# Side-chain replacements in a minibinder for a Mycolicibacterium Asp23/Gls24 protein

The target is an Asp23/Gls24 family envelope stress response protein from Mycolicibacterium.

Target sequence: MADDSIQDGLADPGGRGELVVLDRVAQRLAVHAARLTGGVHPHSAGLDRLTGRELPRATVSIAGDRARVQVTIAVGWPQPAIGVAAAVQRNVAEALRTYAALTVDRVDVAIDAVVDPMPSDRTVR

Starting binder: SEEAERRLQELKEKFLSRYQIVKEEGPPELVKRFRKNILKRFDEMYEEGKITKAEKEALTKLLKENQ

Predicted structure:
């Protein structure tokens, strides 16, 4: 049934079908960019490792050529959390601008965990 | 120098990994557009002095080899 000109978002060539694929690609790019940022620690504790609910993770909302991103990360102690979050914002925005040709309106970063790596990670090199 | 070589290797890994994400998930039209955007970014980095001409050529070759 044609309802407000919306029939099937995935089948609409000029509409939501392309946006769904771009959303998924953008989400994966955001996660990748966050993971490569210094101070971001991959985190999957306890049951999260077994269920695949790990950090970093991202949600991307795309309207036209504009994107808003929510990224959730774990930060490795004693990294400066605010500085790490700022670097994530820059890296995610760059990735989406360069690879997905999106205008990034906002990257919100939430720090969901602070991980204390083993003390030997901080000892002599 | 070792620092320049390490930086180049990091750039190679970053761009290739992101390109593979698009190749795995995106329709052919998105992959083609992404490839153009990556190549344009390499040119911009060279013009901005962020990479040398040799580094730009290495990055371009990597992308070509992984079509």
């Amino acid at each position: 049934m044609a309802d407000d000109s919306i029939q099937d978002g995935l089948a609409d060539p000029g509409g939501r079908g392309e946006l769904v694929v771009l959303d998924r690609v953008a989400q994966r790019l955001a996660v990748h960019a966050a993971r490569l940022t210094g101070g971001v620690h991959p985190h999957s504790a306890g049951l999260d490792r077994l269920t695949g609910r790990e950090l970093p993770r991202a949600t991307v909302s795309i309207a036209g050529d504009r994107a808003r991103v929510q990224v959730t990360i774990a930060v490795g102690w004693p990294q400066p959390a605010i500085g790490v979050a700022a670097a994530v914002q820059r890296n995610v925005a760059e990735a989406l601008r360069t690879y997905a040709a999106l205008t990034v309106d906002r990257v919100d970063v939430a720090i969901d965990a602070v991980v204390d790596p083993m003390p030997s990670d901080r000892t002599v090199r | 120098s070792e620092e320049a070589e390490r930086r180049l290797q990091e750039l190679k890994e970053k761009f290739l990994s992101r390109y593979q994400i698009v190749k795995e998930e995106g329709p052919p039209e998105l992959v083609k557009r992404f490839r153009k955007n990556i190549l344009k970014r390499f040119d911009e980095m060279y013009e901005e002095g962020k990479i040398t001409k040799a580094e730009k050529e290495a990055l371009t070759k990597l992308l070509k080899e992984n079509q």

All structures and binding effects here are computed, and would need confirming by experiment.

## I38H

This replacement is computed to be strongly unfavorable. Binder I38, in helix 2, rests against target Y99, and with histidine the complex has no reliable pose. A polar ring probably suits this spot less than a branched hydrocarbon does.

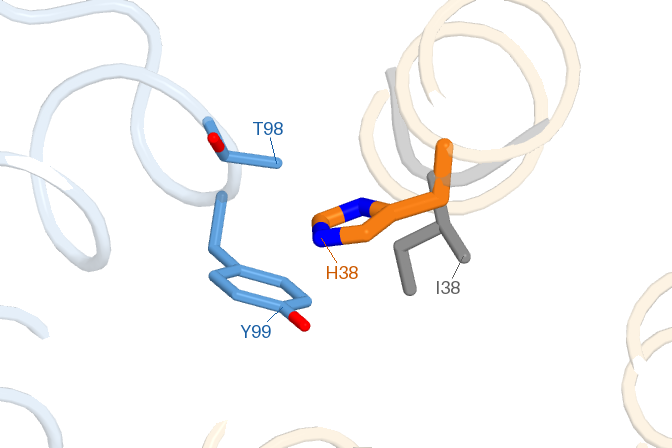
I38H near target T98 and Y99, overlaid on the parent pose, with the old side chain gray, the new one orange and target residues blue. These views use one predicted model apiece and draw its polar contacts as dashes; some don't hold up in repeat predictions, and the text doesn't count them.

## F15E

F15E is expected to reduce affinity. From helix 1, F15 also leans on target Y99. Glutamate trades that aromatic surface for a charge that is costly to bury, which may be why the binder's placement becomes uncertain.

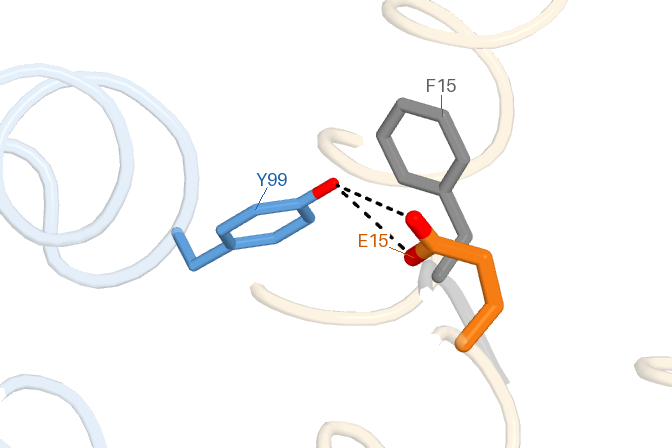
F15E beside target Y99.

## N37E

Glutamate at binder position 37 is computed to be unfavorable. N37, in helix 2, only grazes target T98, Y99 and A101, and the variant has no dependable pose. These uncharged neighbors may offer a carboxylate little compensation for losing water.

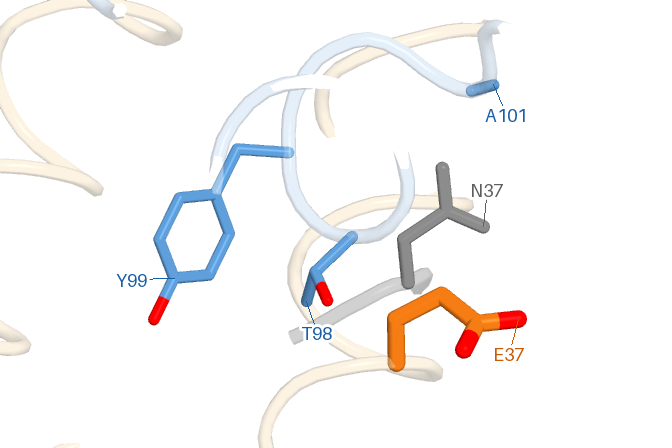
N37E with target T98, Y99 and A101.

## K23L and N37H

Together, these replacements are expected to enhance affinity greatly, and the variant becomes the parent sequence. Binder position 23 makes no lasting target contact as either residue. H37, however, hydrogen-bonds to the backbone of target R97 and lies against T98 and A101.

Elsewhere, binder R18 reaches target A95 and binder R41 forms a salt bridge with target E94, while binder F34 leaves Y99. Histidine, offering both a flat surface and a hydrogen bond, is the likelier contributor, but neither replacement is tested alone.

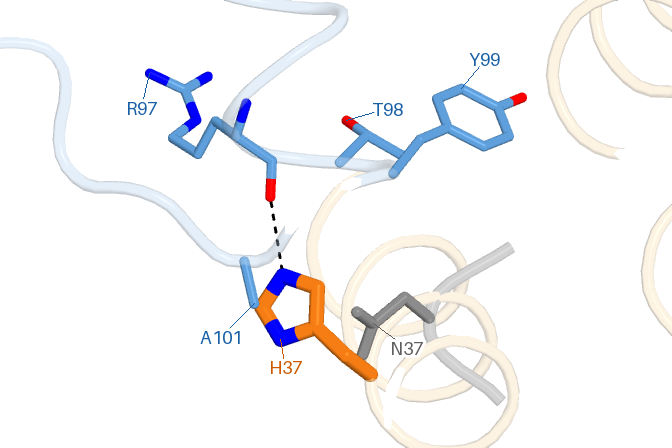
N37H with target R97, T98, Y99 and A101.

## F15Q and E25R

The pair is computed to be highly unfavorable. Binder E25, in helix 1, lies along target R24, V25 and R28 and forms salt bridges with the arginines, so E25R plausibly turns attraction into repulsion. F15Q also removes the ring beside target Y99. No credible pose emerges, and either could be responsible.

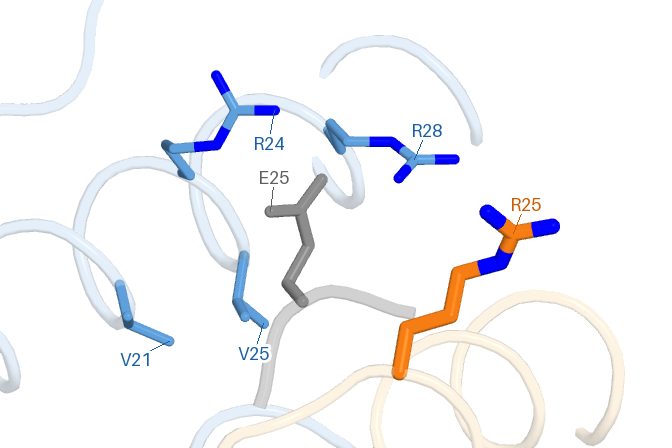
E25R overlaid on the parent pose, near target V21, R24, V25 and R28.

## E24K and L30V

A large reduction in affinity is expected here. Lysine loses the salt bridge from binder E24 to target R28. In helix 2, L30 touches target V21, whereas the shorter valine meets target E18 instead. Both charge pairing and hydrophobic fit may suffer.

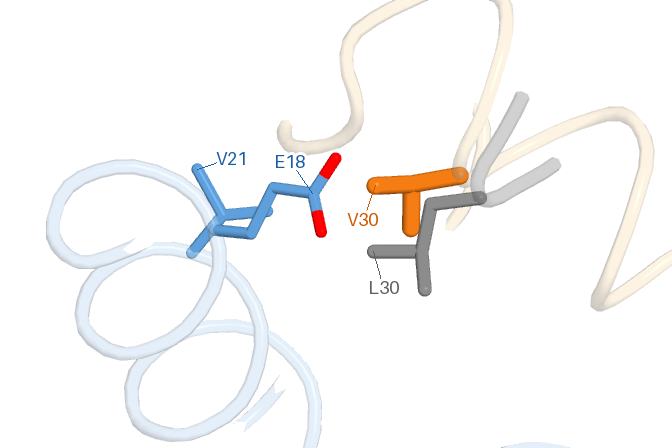
L30V with target E18 and V21.

## M45L

M45L is computed to be roughly neutral and is not kept. Both side chains merely brush target E94 from helix 2, so this conservative swap seems to have little to alter.

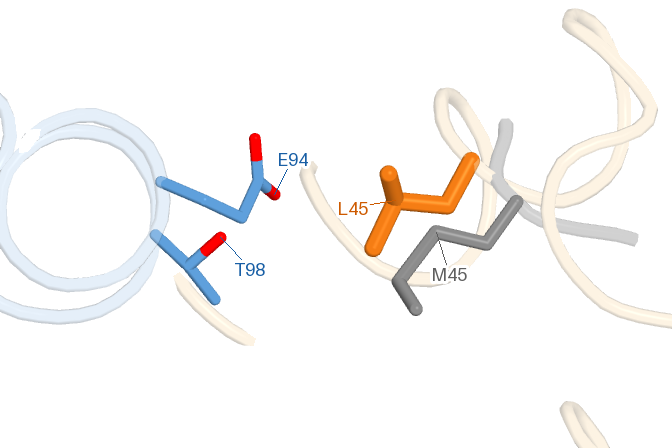
M45L near target E94 and T98.

## I38T and K50W

This combination is expected to reduce affinity sharply, and its pose is unresolved. Threonine offers target Y99 a smaller, more polar surface than I38 does. Binder K50, in a loop, has no persistent target contact. The I38H result makes position 38 the natural suspect, though the bulky tryptophan could contribute.

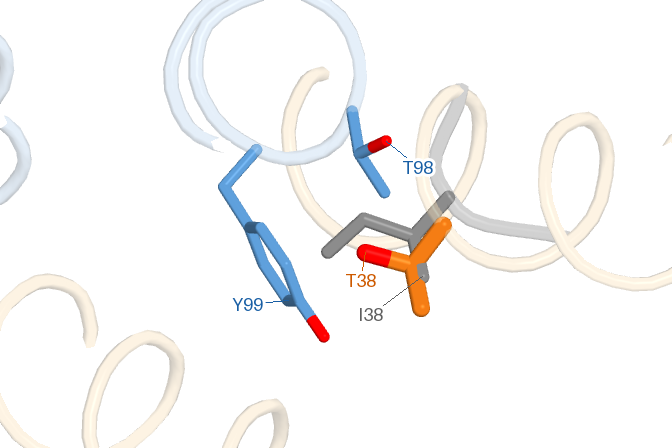
I38T overlaid on the parent pose, beside target T98 and Y99.

## E25Y and H37I

These replacements are computed to be very unfavorable, leaving no trustworthy pose. Tyrosine lacks the charge that pairs E25 with target R24 and R28, and isoleucine cannot supply H37's side-chain hydrogen bond to target R97. The cost cannot be divided between them.

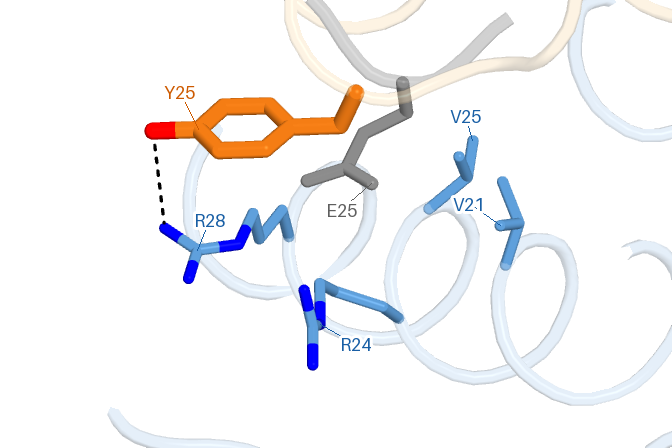
E25Y with target V21, R24, V25 and R28.

## E24N and E25D

Affinity is expected to fall with this pair. N24 loses the salt bridge to target R28. D25 keeps its own bridge to R28 but no longer reaches target R24 or V25, suggesting that length matters alongside charge. The contact between binder L30 and target V21 also disappears, as does the salt bridge from binder R33 to target E18.

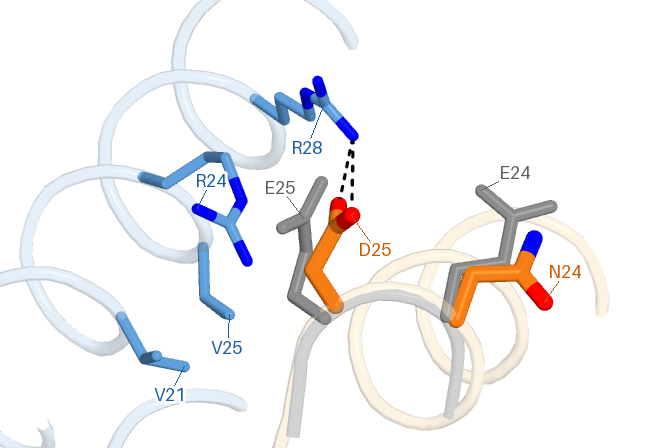
E24N and E25D with target V21, R24, V25 and R28.

## R33Y and H37I

The computed effect is unfavorable. In the parent sequence, R33 pairs with target E18 and H37 bonds to the target R97 backbone. The variant docks differently, with Y33 against target R28 and I37 against target V21 and R24. Those polar links may help set the binder's orientation.

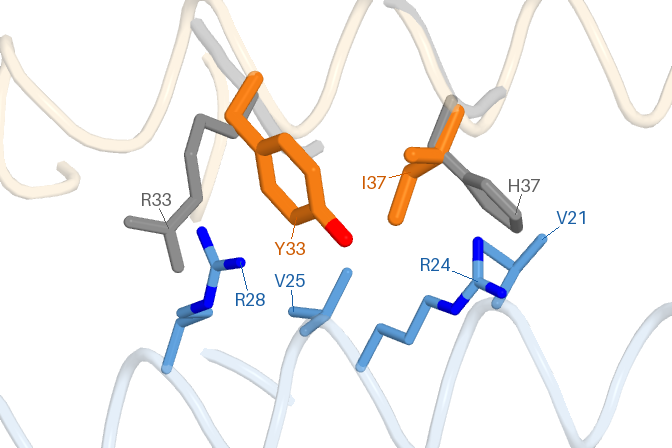
R33Y and H37I near target V21, R24, V25 and R28, with the parent binder overlaid on the new pose.

## E24L

On its own, E24L is expected to reduce affinity. Leucine gives up the salt bridge to target R28 and finds no stable contact in return. Lysine and asparagine lose the same bridge, but this variant isolates the position and supports a preference for negative charge.

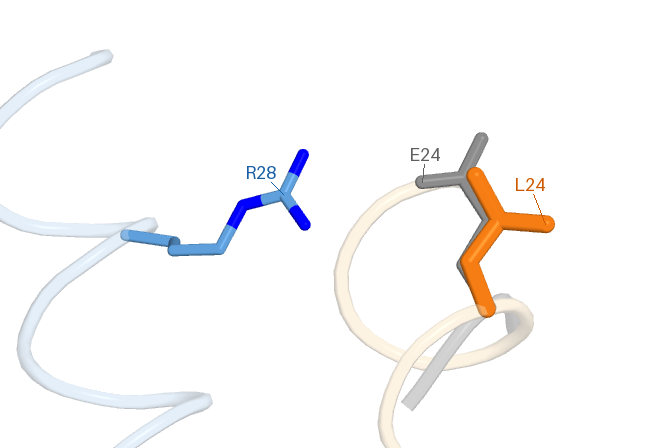
E24L beside target R28.

## R18L

R18L is computed to be favorable and joins the parent sequence. From helix 1, R18 contacts target L29, H32, A95 and Y99 and hydrogen-bonds to H32. Leucine drops the hydrogen bond and the A95 contact but keeps the rest, while binder V22 now meets Y99. This largely hydrophobic patch probably accommodates leucine more easily than a charged group.

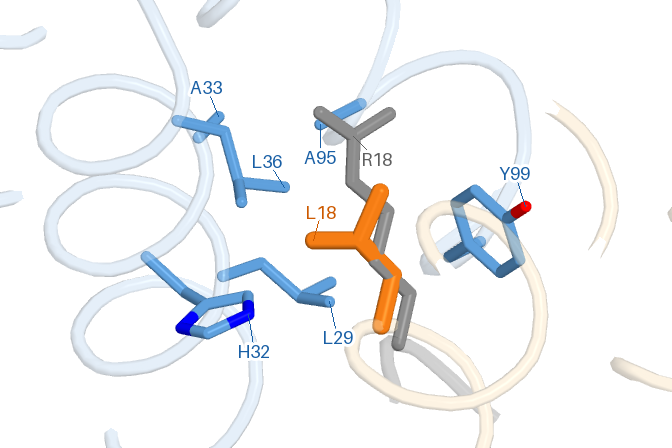
R18L among target L29, H32, A33, L36, A95 and Y99.

## Y19D

Aspartate here is expected to reduce affinity substantially. Binder position 19 only skims target Y99 as either residue, so its direct contacts do not explain the drop. Binder E29 does come close to the like-charged target E18, and aspartate might also destabilize helix 1.

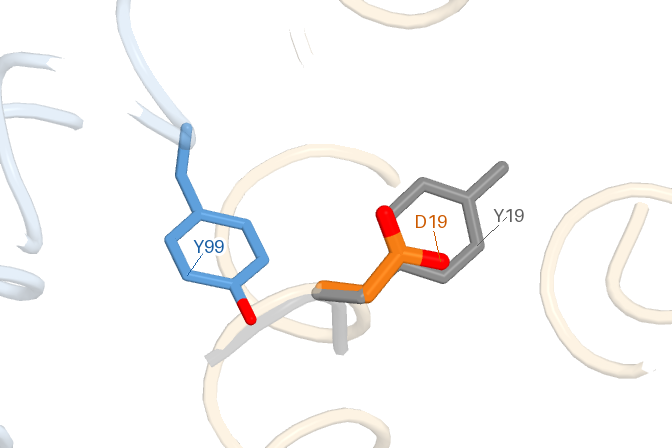
Y19D near target Y99.

## G26S

This replacement is expected to enhance affinity and is carried forward. G26, in the loop after helix 1, lightly touches target V21, and serine also grazes target V25. Such faint contacts explain little, though serine may make the loop less flexible.

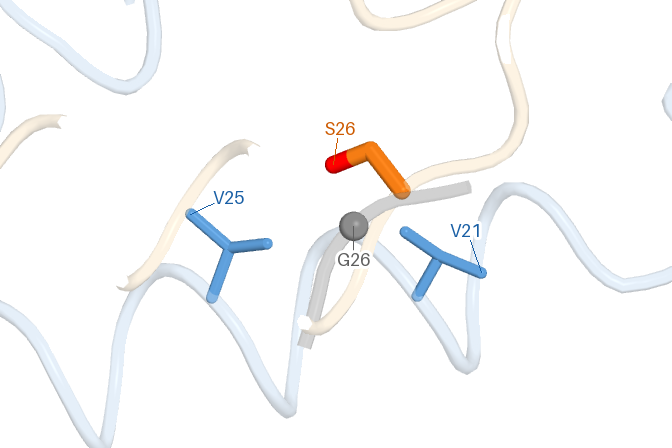
G26S with target V21 and V25.

## K50E

The computed outcome is essentially unchanged, and the parent sequence keeps K50. That lysine now just reaches target E94, and glutamate puts a like charge nearby. Water may screen the repulsion at this peripheral site.

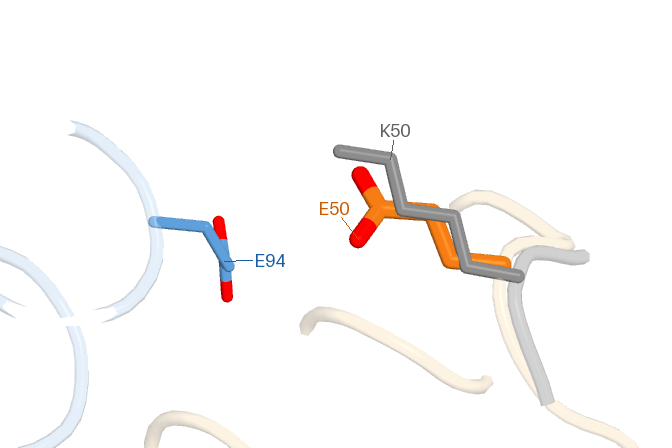
K50E near target E94.

## What this target wants from a binder

The best design combines R18L, K23L, G26S and N37H. It is computed to be much more favorable than the starting binder, with a confidently modelled interface.

Final binder: SEEAERRLQELKEKFLSLYQIVLEESPPELVKRFRKHILKRFDEMYEEGKITKAEKEALTKLLKENQ

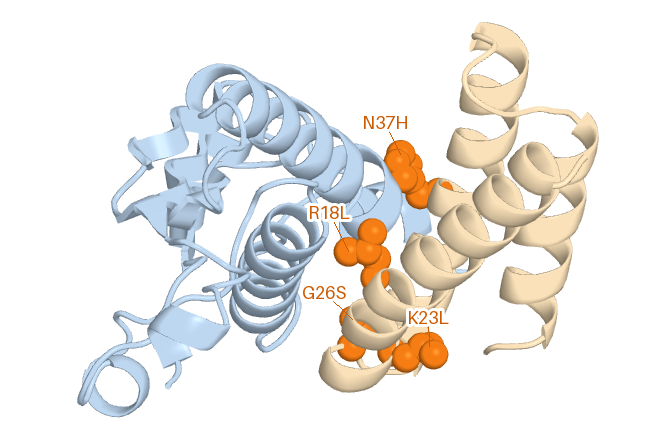
The final complex, with the target pale blue, the binder pale orange and the replaced side chains as orange spheres.

The predictions favor hydrophobic side chains around target L29, H32 and Y99. Binder F15, L18, V22 and I38 surround Y99, and L18 and I21 cover L29 and H32. Every variant with a more polar residue at 15 or 38 fares worse, as does aspartate in place of Y19. Binder P27, L30 and F34 extend the nonpolar surface to target V21, L22 and A100.

Around that core, the predictions favor complementary charges: glutamates at binder 24 and 25 by target R24 and R28, R33 opposite target E18, and R41 opposite target E94. Histidine appears to suit position 37, where it reaches the target R97 backbone, and serine is preferred to glycine at 26. The evidence for 25, 33 and histidine at 37 comes from paired replacements, and R41 is never varied.

The predictions argue against adding charge to the hydrophobic patch or removing the acids that face the target's arginines. The peripheral replacements M45L and K50E make little difference.